The target is a YlbE-like protein from Aeribacillus: MRKDLYLYIQQNPLLKQYIREKPYWYRTLTRHPEFLEKMEISMANDYYLTLPHKIEKFSNSIQMMSMMLAMLQAFREN

The starting binder is an antibody Fv: VH: QVQLQQPGAEVVKPGASVRLSCKASGYPFRIYKLNWVKQRPGQGLEWIGNIRAITGTINHNEKFKSKATLTADTSSSTAYMQLSSLTSDDSAVYYCARGRQLLHTFDYWGQGTTLTVSS VL: DVQMTQSPASLSVSVGETVTITCRASENIYGALAWYQQKQGKSPQLLVYAASNLEAGVPSRFSGSGSGTQYSLKINSLQSEDFGSYYCQHSGYLPLTFGSGTKLEIK

Here is the predicted structure of the unmutated complex.
């Protein structure tokens, strides 16, 4: 994985957590960095479905996640 | 230090084209979305479109799809917007702005280029 | 496309006063709203993202609130540096749209 992409992921706590949970994205983005937005969408979808039990740990991130999920769902339905 | 550098002014004739530049520094340019915003006096702000070099995606506001062409040169960390078939309605300040993550909020802005379309 | 209706268009107030600027979206935007300040002759600057999150370095006298279609920016105890124009922005999905702006002037 290129250094600038690695640092971008490591500096974003949700992306950092997600790629640790789904390490196949590390290999995918090494070969196909153009799939970064697909990982970001996948993370938003997965975390939206599971985050109610962790709301206080990620309060600012949860608001951002909910908005990203709402935005992604609206784009998919359009 | 995140910076977006734009030329201060451009003067062009009606019917011509112009290419506006936005040179980025202090962050991984190819990874963040780079947005363009138009501001005419008294008409507020209009989003023109964005480009994300790492994914190759370009999105336009439909209003500007035939007017504006967005490109990026990752080797120079520079985004470009070409405006074609210029008219007096294209006279405005044009900003570039960095988009944040999956949100489309603009956390850093260039100083703007004042485009004047004049005979 | 989401239309953003911002009010008031202008407001004349004194230093130390409290102001509220409102923004209405034509549809539910799920809190995907940002607020920008533009001082005269300068580029816009981000104040609030995700309806209620204050950008780093922005004074605590600024606050954002709202959900659904109704959003507000509140400025407590106005300072002289707060005069200028304020814009809301739908930041959720494309196309991105701005409110028409609020010009905040010294009384």
């Amino acid at each position: 994985m290129r250094k600038d992409l690695y640092l971008y992921i490591q500096q974003n706590p949700l992306l950092k957590q997600y790629i640790r949970e789904k390490p196949y994205w590390y290999r995918t983005l090494t070969r196909h960095p153009e799939f970064l937005e697909k990982m970001e969408i996948s993370m938003a979808n997965d975390y939206y479905l599971t985050l109610p039990h962790k709301i206080e740990k990620f309060s600012n991130s949860i608001q951002m996640m909910s908005m990203m999920l709402a935005m992604l769902q609206a784009f998919r339905e359009n | 230090q995140v910076q977006l550098q734009q030329p201060g002014a451009e003067v062009v004739k009606p019917g011509a084209s112009v290419r506006l530049s936005c040179k980025a520094s202090g962050y991984p340019f190819r990874i963040y979305k780079l947005n363009w915003v138009k501001q005419r006096p008294g008409q507020g702000l209009e989003w023109i479109g964005n480009i994300r070099a790492i994914t190759g995606t370009i999105n336009h506001n439909e209003k500007f799809k035939s007017k504006a062409t967005l490109t990026a040169d990752t080797s120079s960390s520079t985004a470009y917007m070409q405006l074609s078939s210029l008219t007096s309605d294209d006279s405005a300040v044009y900003y570039c702005a960095r988009g944040r993550q999956l949100l489309h909020t603009f956390d850093y802005w260039g100083q703007g280029t004042t485009l004047t379309v004049s005979s | 496309d989401v239309q953003m209706t911002q009010s008031p268009a202008s407001l004349s107030v004194s230093v130390g006063e409290t102001v509220t600027i409102t923004c209405r979206a034509s549809e539910n935007i799920y809190g995907a709203l940002a607020w920008y300040q533009q001082k005269q002759g300068k580029s816009p600057q981000l104040l609030v993202y995700a309806a209620s999150n204050l950008e780093a370095g922005v004074p605590s006298r600024f606050s954002g609130s709202g959900s659904g279609t109704q959003y507000s920016l509140k400025i407590n105890s106005l300072q002289s540096e707060d005069f200028g124009s304020y814009y809301c922005q739908h930041s959720g999905y494309l196309p991105l749209t701005f409110g028409s702006g609020t010009k905040l002037e010294i009384k």

The site is mostly helical. It includes the target's Asp4, Leu5 and Tyr8, an acidic stretch around Glu37 and Glu40, and a methionine-rich surface around Ser66. Numbering runs sequentially along each chain, not by an antibody scheme. Every structure and outcome here is a computational prediction, and none comes from an assay.

At the start, heavy-chain Arg30, Ile31 and Tyr32 meet the target's N-terminal helix, while heavy-chain Lys33 and Arg52 form salt bridges to the acidic stretch. Heavy-chain Ile54 and Leu102 add nonpolar contact, and heavy-chain Gln101 and light-chain Asn53 add hydrogen bonds.

The first trial changes heavy-chain isoleucine 54 to leucine, and predicted binding is about the same as for the starting design. This CDR-H2 side chain keeps the target's Pro33 and Leu36 but trades Leu5 for Glu34 as the pose shifts. Either branched hydrocarbon seems to serve, and the starting design remains the current lead.

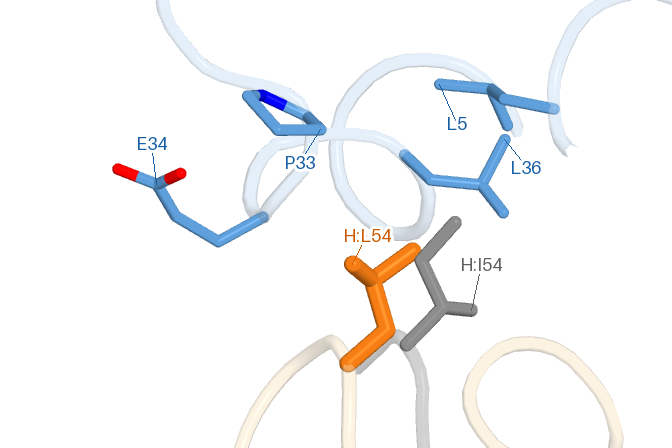
Heavy-chain isoleucine 54 to leucine, with the old side chain gray, the new one orange, and target Leu5, Pro33, Glu34 and Leu36 blue. Only one of the repeated predictions is pictured each time, with dashes for its possible hydrogen bonds; only those that persist from model to model count as bonds in the text.

Versus the current lead, heavy-chain tyrosine 32 to phenylalanine plus light-chain serine 91 to threonine is predicted to bind equally well. The pose moves, but the CDR-H1 ring still rests against target Tyr8 without its hydroxyl. Light-chain position 91 has no consistent target contact either way. Neither edit is kept.

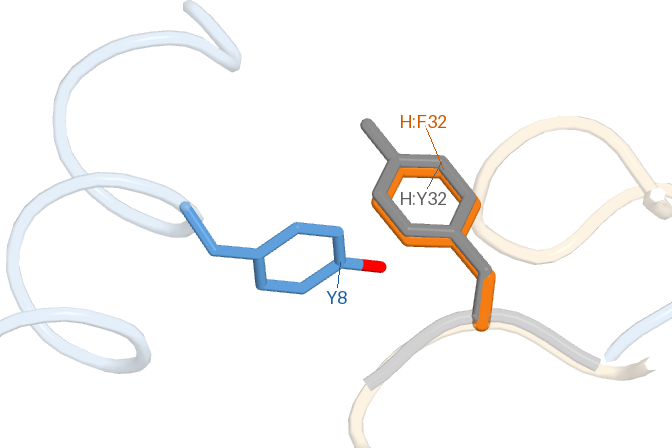
Heavy-chain tyrosine 32 to phenylalanine beside target Tyr8, with the old binder laid onto the new pose.

For heavy-chain glycine 99 to aspartate, predicted affinity rises. Neither residue makes a lasting target contact, but the pose shifts: heavy-chain Gln101 gains a hydrogen bond to the backbone of target Tyr8, heavy-chain Leu102 reaches target Leu15, and heavy-chain Ile54 leaves target Leu36. Replacing a flexible glycine may settle CDR-H3, though the same new contacts appeared in the first trial without a benefit. This becomes the current lead.

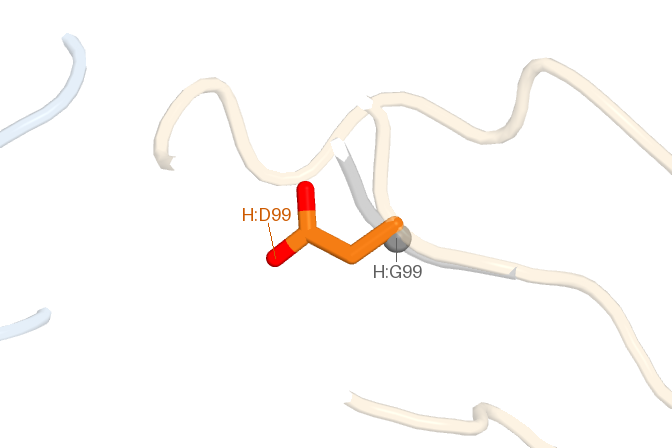
Heavy-chain glycine 99 to aspartate, with the old binder laid onto the new pose and no target residue close enough to draw.

With light-chain glycine 92 to serine in place, modelled binding stays level. The CDR-L3 glycine only grazes target Gln63, Ser66 and Met67, and serine grazes just Gln63. The added hydroxyl finds no partner on the target, and glycine stays.

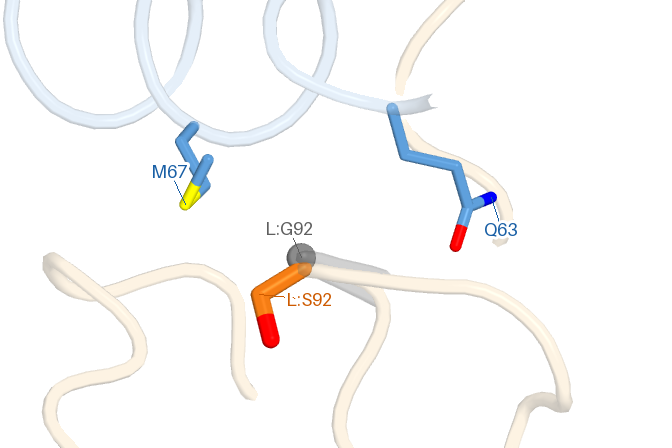
Light-chain glycine 92 to serine, with target Gln63 and Met67.

A quick pass on light-chain glycine 31 to alanine: it seems binding-neutral in the prediction. Both residues lightly brush target Ala70 from CDR-L1, so the extra methyl apparently fits without burying anything useful. The current lead is unchanged.

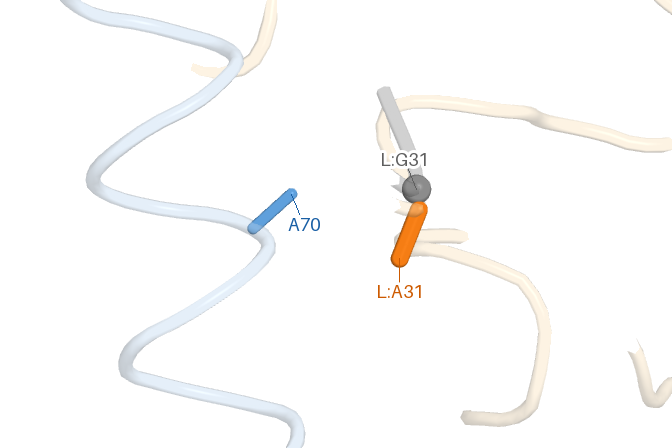
Light-chain glycine 31 to alanine, next to target Ala70.

The binder with heavy-chain isoleucine 31 to leucine and light-chain asparagine 53 to serine is expected to bind as avidly as the current lead. Leucine covers the same target Asp4, Leu5 and Tyr8. In CDR-L2, serine hydrogen-bonds to target Glu77, which asparagine was only skimming, while heavy-chain Ile54 loses target Leu5. The changes may cancel or simply matter little, and neither is carried forward.

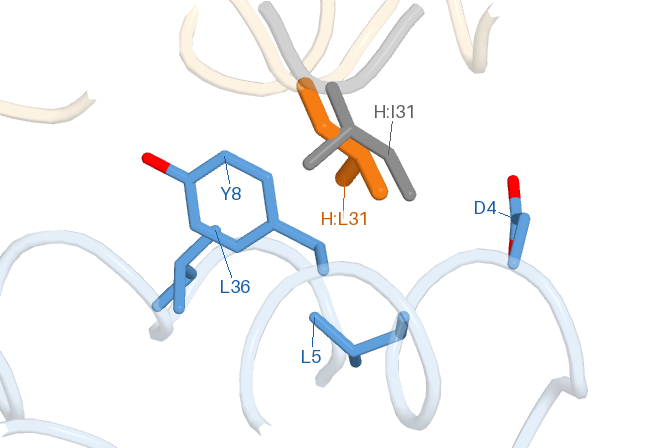
Heavy-chain isoleucine 31 to leucine, with target Asp4, Leu5, Tyr8 and Leu36.

With heavy-chain isoleucine 31 to serine and isoleucine 54 to threonine, predicted binding is far weaker than for the current lead. The variant cannot be placed reliably, so there are no new contacts to read. Between them, the isoleucines cover target Asp4, Leu5, Tyr8 and Pro33. Small polar replacements plausibly give up that nonpolar burial, but their shares of the loss can't be separated. Both isoleucines stay.

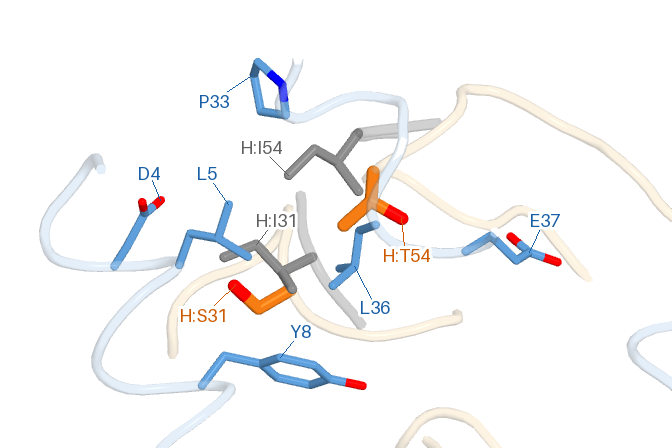
Heavy-chain isoleucine 31 to serine and isoleucine 54 to threonine, laid onto the earlier pose near target Leu5, Tyr8 and Pro33.

Versus the current lead, heavy-chain arginine 100 to lysine plus histidine 104 to threonine is predicted to bind better. Position 100 stays out of steady contact, and position 104 actually trades a hydrogen bond to target Ser66 for a faint touch. The gains lie elsewhere: heavy-chain Pro28 meets target Asp4, and heavy-chain Arg52 and Thr55 close against target Glu37. Smaller CDR-H3 residues may let the heavy chain seat differently. The pair goes into the current lead.

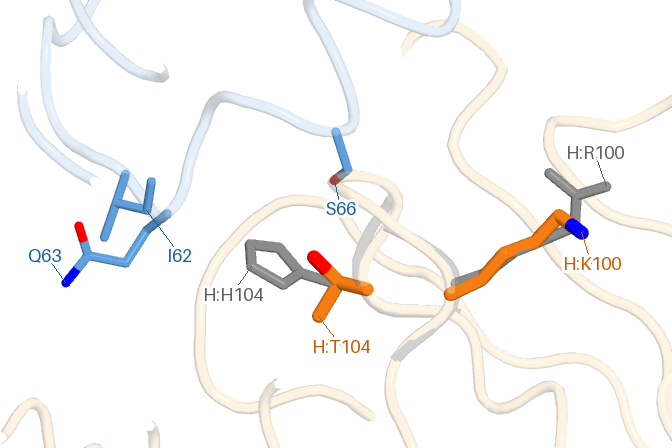
Heavy-chain histidine 104 to threonine and arginine 100 to lysine, with target Ile62, Gln63 and Ser66.

For heavy-chain proline 28 to serine, computed affinity stays level. Serine largely lets go of target Asp4. Other contacts reshuffle, with heavy-chain Lys33 gaining a salt bridge to target Glu37 as heavy-chain Thr57 loses its hydrogen bond there. The proline contact looks dispensable, but proline is retained.

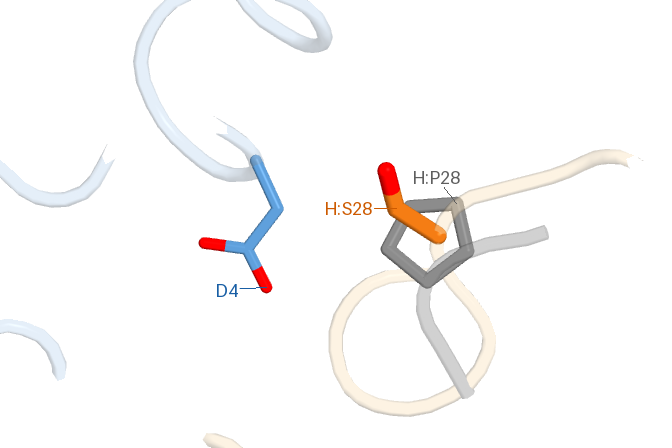
Heavy-chain proline 28 to serine, beside target Asp4.

With heavy-chain arginine 30 to asparagine in place, predicted binding holds steady. Arginine forms a salt bridge with target Asp4 but also sits near the like charge of target Arg2. Asparagine hardly reaches either, so losing an attraction and a repulsion together may be an even trade. The edit is dropped.

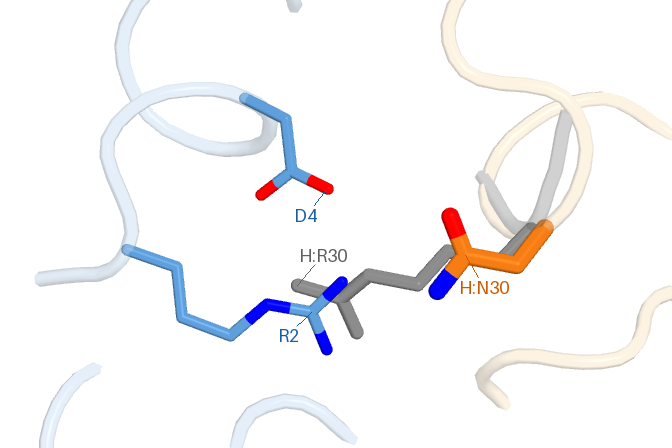
Heavy-chain arginine 30 to asparagine, with target Arg2 and Asp4.

A quick pass on heavy-chain arginine 30 to phenylalanine with leucine 102 to phenylalanine: the prediction is that it hurts binding. Heavy-chain Phe30 lies against target Arg2, without the Asp4 salt bridge. At the CDR-H3 tip, Phe102 keeps target Leu15 and Glu40 but swaps Met65 and Leu69 for Asn12 and Met43. Since asparagine at 30 lost that salt bridge harmlessly, I suspect the ring at 102, though this pair can't establish it. Neither edit is kept.

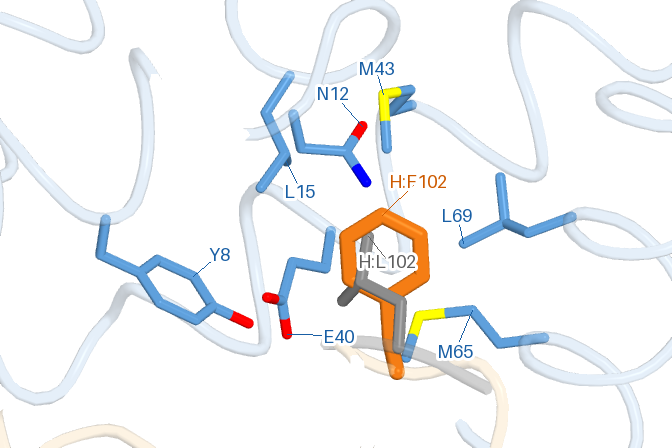
Heavy-chain leucine 102 to phenylalanine, among target Asn12, Leu15, Glu40, Met43, Met65 and Leu69.

The binder with heavy-chain lysine 33 to tyrosine and light-chain serine 91 to arginine is expected to bind more avidly than the current lead. The lysine by now only skirts target Glu37 and Ile62, whereas tyrosine both leans on Glu37 and hydrogen-bonds to it, as heavy-chain Arg52, Thr55 and Thr57 give up some contact there. Light-chain Arg91 loses serine's backbone hydrogen bond to target Ser66. The tyrosine is the more obvious explanation, but it isn't tested alone. Both edits join the current lead.

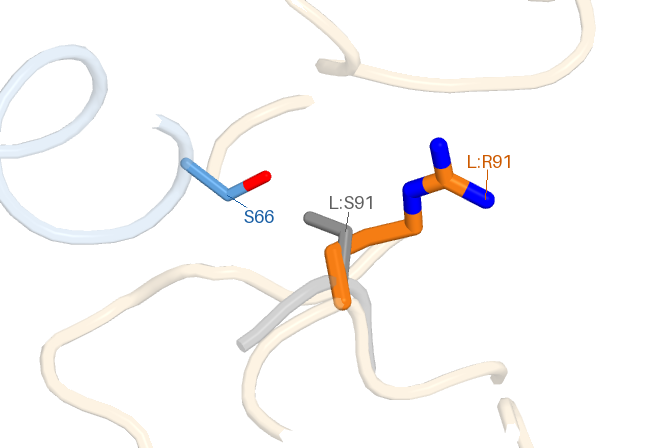
Light-chain serine 91 to arginine, near target Ser66.

With light-chain tyrosine 93 to aspartate, modelled binding is weaker than for the current lead. The CDR-L3 ring lies against target Lys57. Aspartate makes no salt bridge to that lysine and merely brushes target Gln63, and light-chain Glu27 loses its own bridge to Lys57. A broad surface seems to suit this spot better than another negative charge, so tyrosine stays.

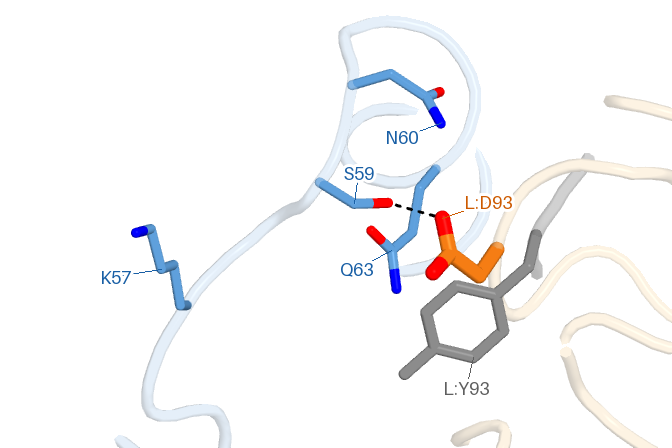
Light-chain tyrosine 93 to aspartate, with target Lys57, Ser59, Asn60 and Gln63.

Versus the current lead, light-chain leucine 94 to tyrosine is predicted to bind worse. Leucine has no regular target contact, while tyrosine presses against target Gln63 and hydrogen-bonds to it. However, light-chain Glu27 and Tyr93 both lose target Lys57. The new contact apparently costs more than it brings, and the edit is dropped.

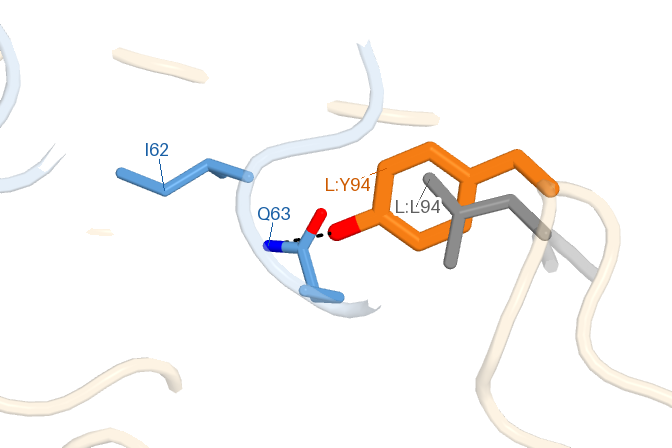
Light-chain leucine 94 to tyrosine, beside target Ile62 and Gln63.

For heavy-chain leucine 102 to tyrosine with light-chain asparagine 53 to aspartate, predicted affinity falls sharply. Tyrosine retains target Leu15, Met43, Met65 and Leu69, trading Glu40 for Asn12. Heavy-chain Tyr32 and Gln101 lose their hydrogen bonds to target Gln11 and the Tyr8 backbone, and the light-chain bridge to target Lys57 goes too. Light-chain position 53 just skims target Gln73 either way. A bulky polar ring may unseat the interface, though the added charge could contribute. Neither is kept.

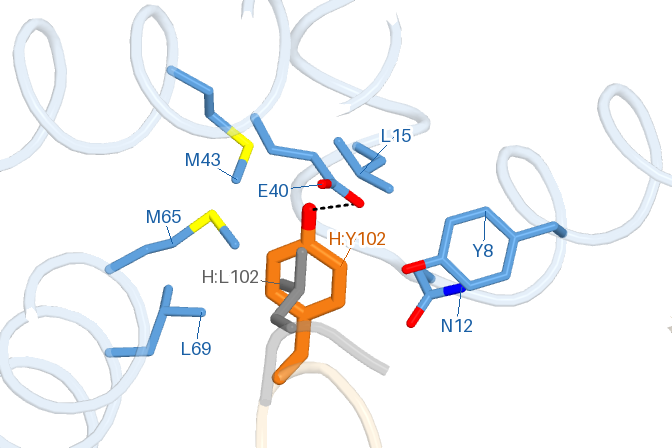
Heavy-chain leucine 102 to tyrosine, with target Tyr8, Asn12, Leu15, Glu40, Met43, Met65 and Leu69.

A quick pass on heavy-chain tyrosine 33 to tryptophan with arginine 52 to alanine: it seems to hurt predicted binding badly. No trustworthy binding arrangement emerges. In the current lead, heavy-chain Arg52 bridges target Glu37 and Glu40, hydrogen-bonds to Tyr8 and lies along Leu36. Alanine offers neither that charge nor that reach, and tryptophan lacks tyrosine's hydroxyl for target Glu37. Either could matter, and both are discarded.

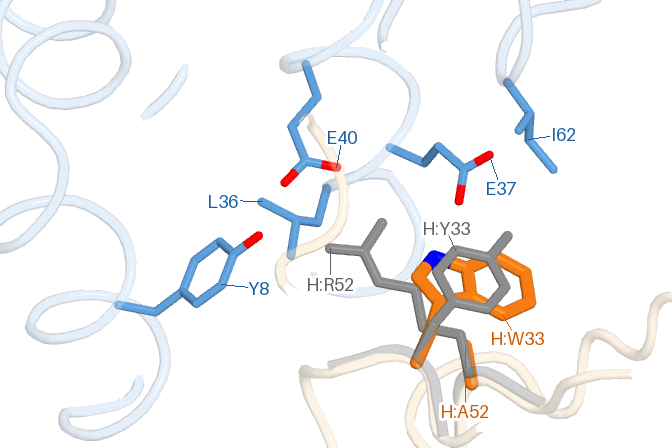
Heavy-chain tyrosine 33 to tryptophan and arginine 52 to alanine, laid onto the earlier pose near target Tyr8, Leu36, Glu37 and Glu40.

The binder with heavy-chain leucine 102 to alanine is expected to bind less avidly than the current lead. Leucine fills the space among target Leu15, Glu40, Met43, Met65 and Leu69, while alanine reaches only Met65. The light chain's hold on target Lys57 also disappears. This single edit suggests the pocket needs filling, and the aromatic variants hint that shape counts as well as size. Leucine stays.

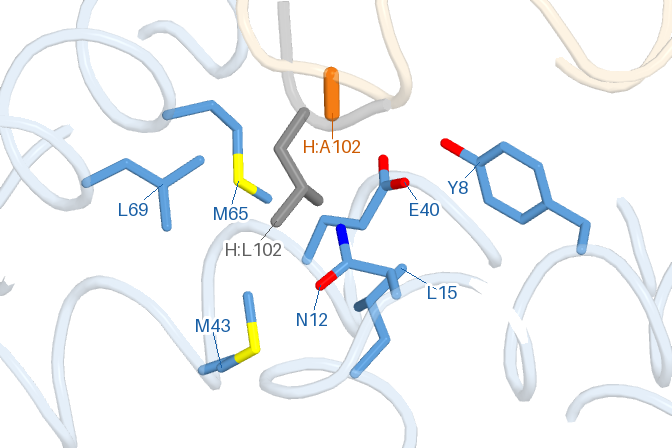
Heavy-chain leucine 102 to alanine, with target Leu15, Glu40, Met43, Met65 and Leu69.

With heavy-chain arginine 52 to lysine and light-chain tyrosine 30 to valine, predicted binding is much weaker than for the current lead. The variant's placement is too uncertain to read. Lysine keeps the charge but lacks arginine's forked head for engaging target Glu37 and Glu40 together. The CDR-L1 tyrosine covers target Ile55, Met67 and Met71 and hydrogen-bonds to the Glu56 backbone, a span valine is unlikely to match. The loss can't be assigned to one edit, and neither is kept.

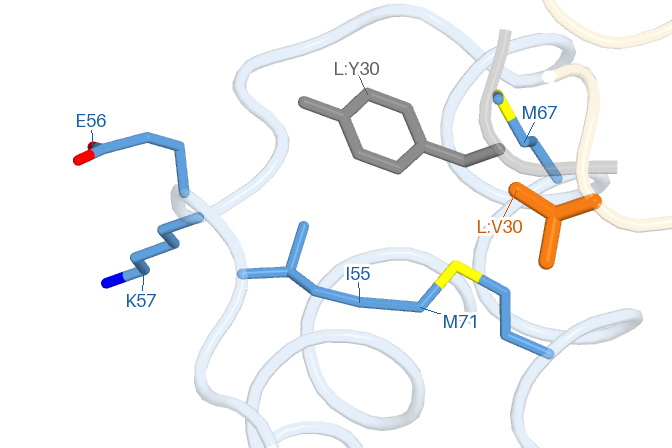
Light-chain tyrosine 30 to valine, laid onto the earlier pose near target Ile55, Glu56, Lys57, Met67 and Met71.

The best design overall carries heavy-chain lysine 33 to tyrosine, glycine 99 to aspartate, arginine 100 to lysine and histidine 104 to threonine, plus light-chain serine 91 to arginine. It is predicted to bind far better than the start, with moderate confidence in the modelled interface.

Its sequence is: VH: QVQLQQPGAEVVKPGASVRLSCKASGYPFRIYYLNWVKQRPGQGLEWIGNIRAITGTINHNEKFKSKATLTADTSSSTAYMQLSSLTSDDSAVYYCARDKQLLTTFDYWGQGTTLTVSS VL: DVQMTQSPASLSVSVGETVTITCRASENIYGALAWYQQKQGKSPQLLVYAASNLEAGVPSRFSGSGSGTQYSLKINSLQSEDFGSYYCQHRGYLPLTFGSGTKLEIK

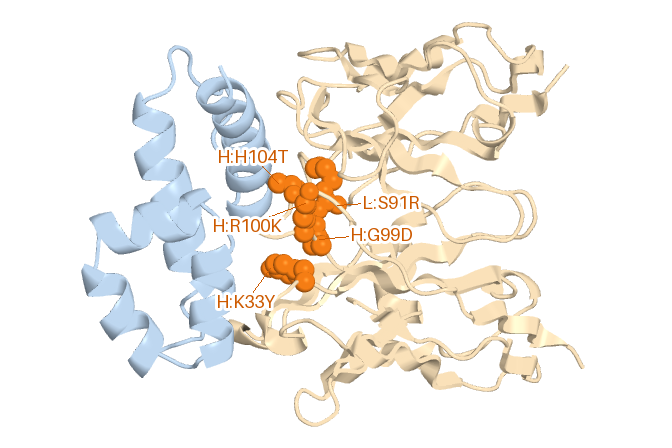
The whole final complex, with the target pale blue, the binder pale orange, and side chains that differ from the start as orange spheres.

For this target, the predictions favor a medium aliphatic side chain at heavy-chain 102, filling the pocket around target Leu15, Met43, Met65 and Leu69. They favor branched hydrophobes at heavy-chain 31 and 54 for target Leu5, Tyr8 and Pro33, and heavy-chain Arg52 and Tyr33 facing target Glu37 and Glu40. On the light chain, they favor Tyr30 over the target's Met67 and Met71, and Tyr93 with Glu27 holding target Lys57. Heavy-chain Asp99, Lys100 and Thr104 appear to act indirectly, the last two tested only together. Support for heavy-chain 33 and 52 and light-chain 30 also comes only from paired edits.

Heavy-chain 28 and 30 and light-chain 31 and 92 tolerate the mild changes tried. The predictions argue against shrinking heavy-chain 102 or making it aromatic, making heavy-chain 31 and 54 both small and polar, replacing heavy-chain Arg52, or gaining a light-chain contact at the expense of target Lys57.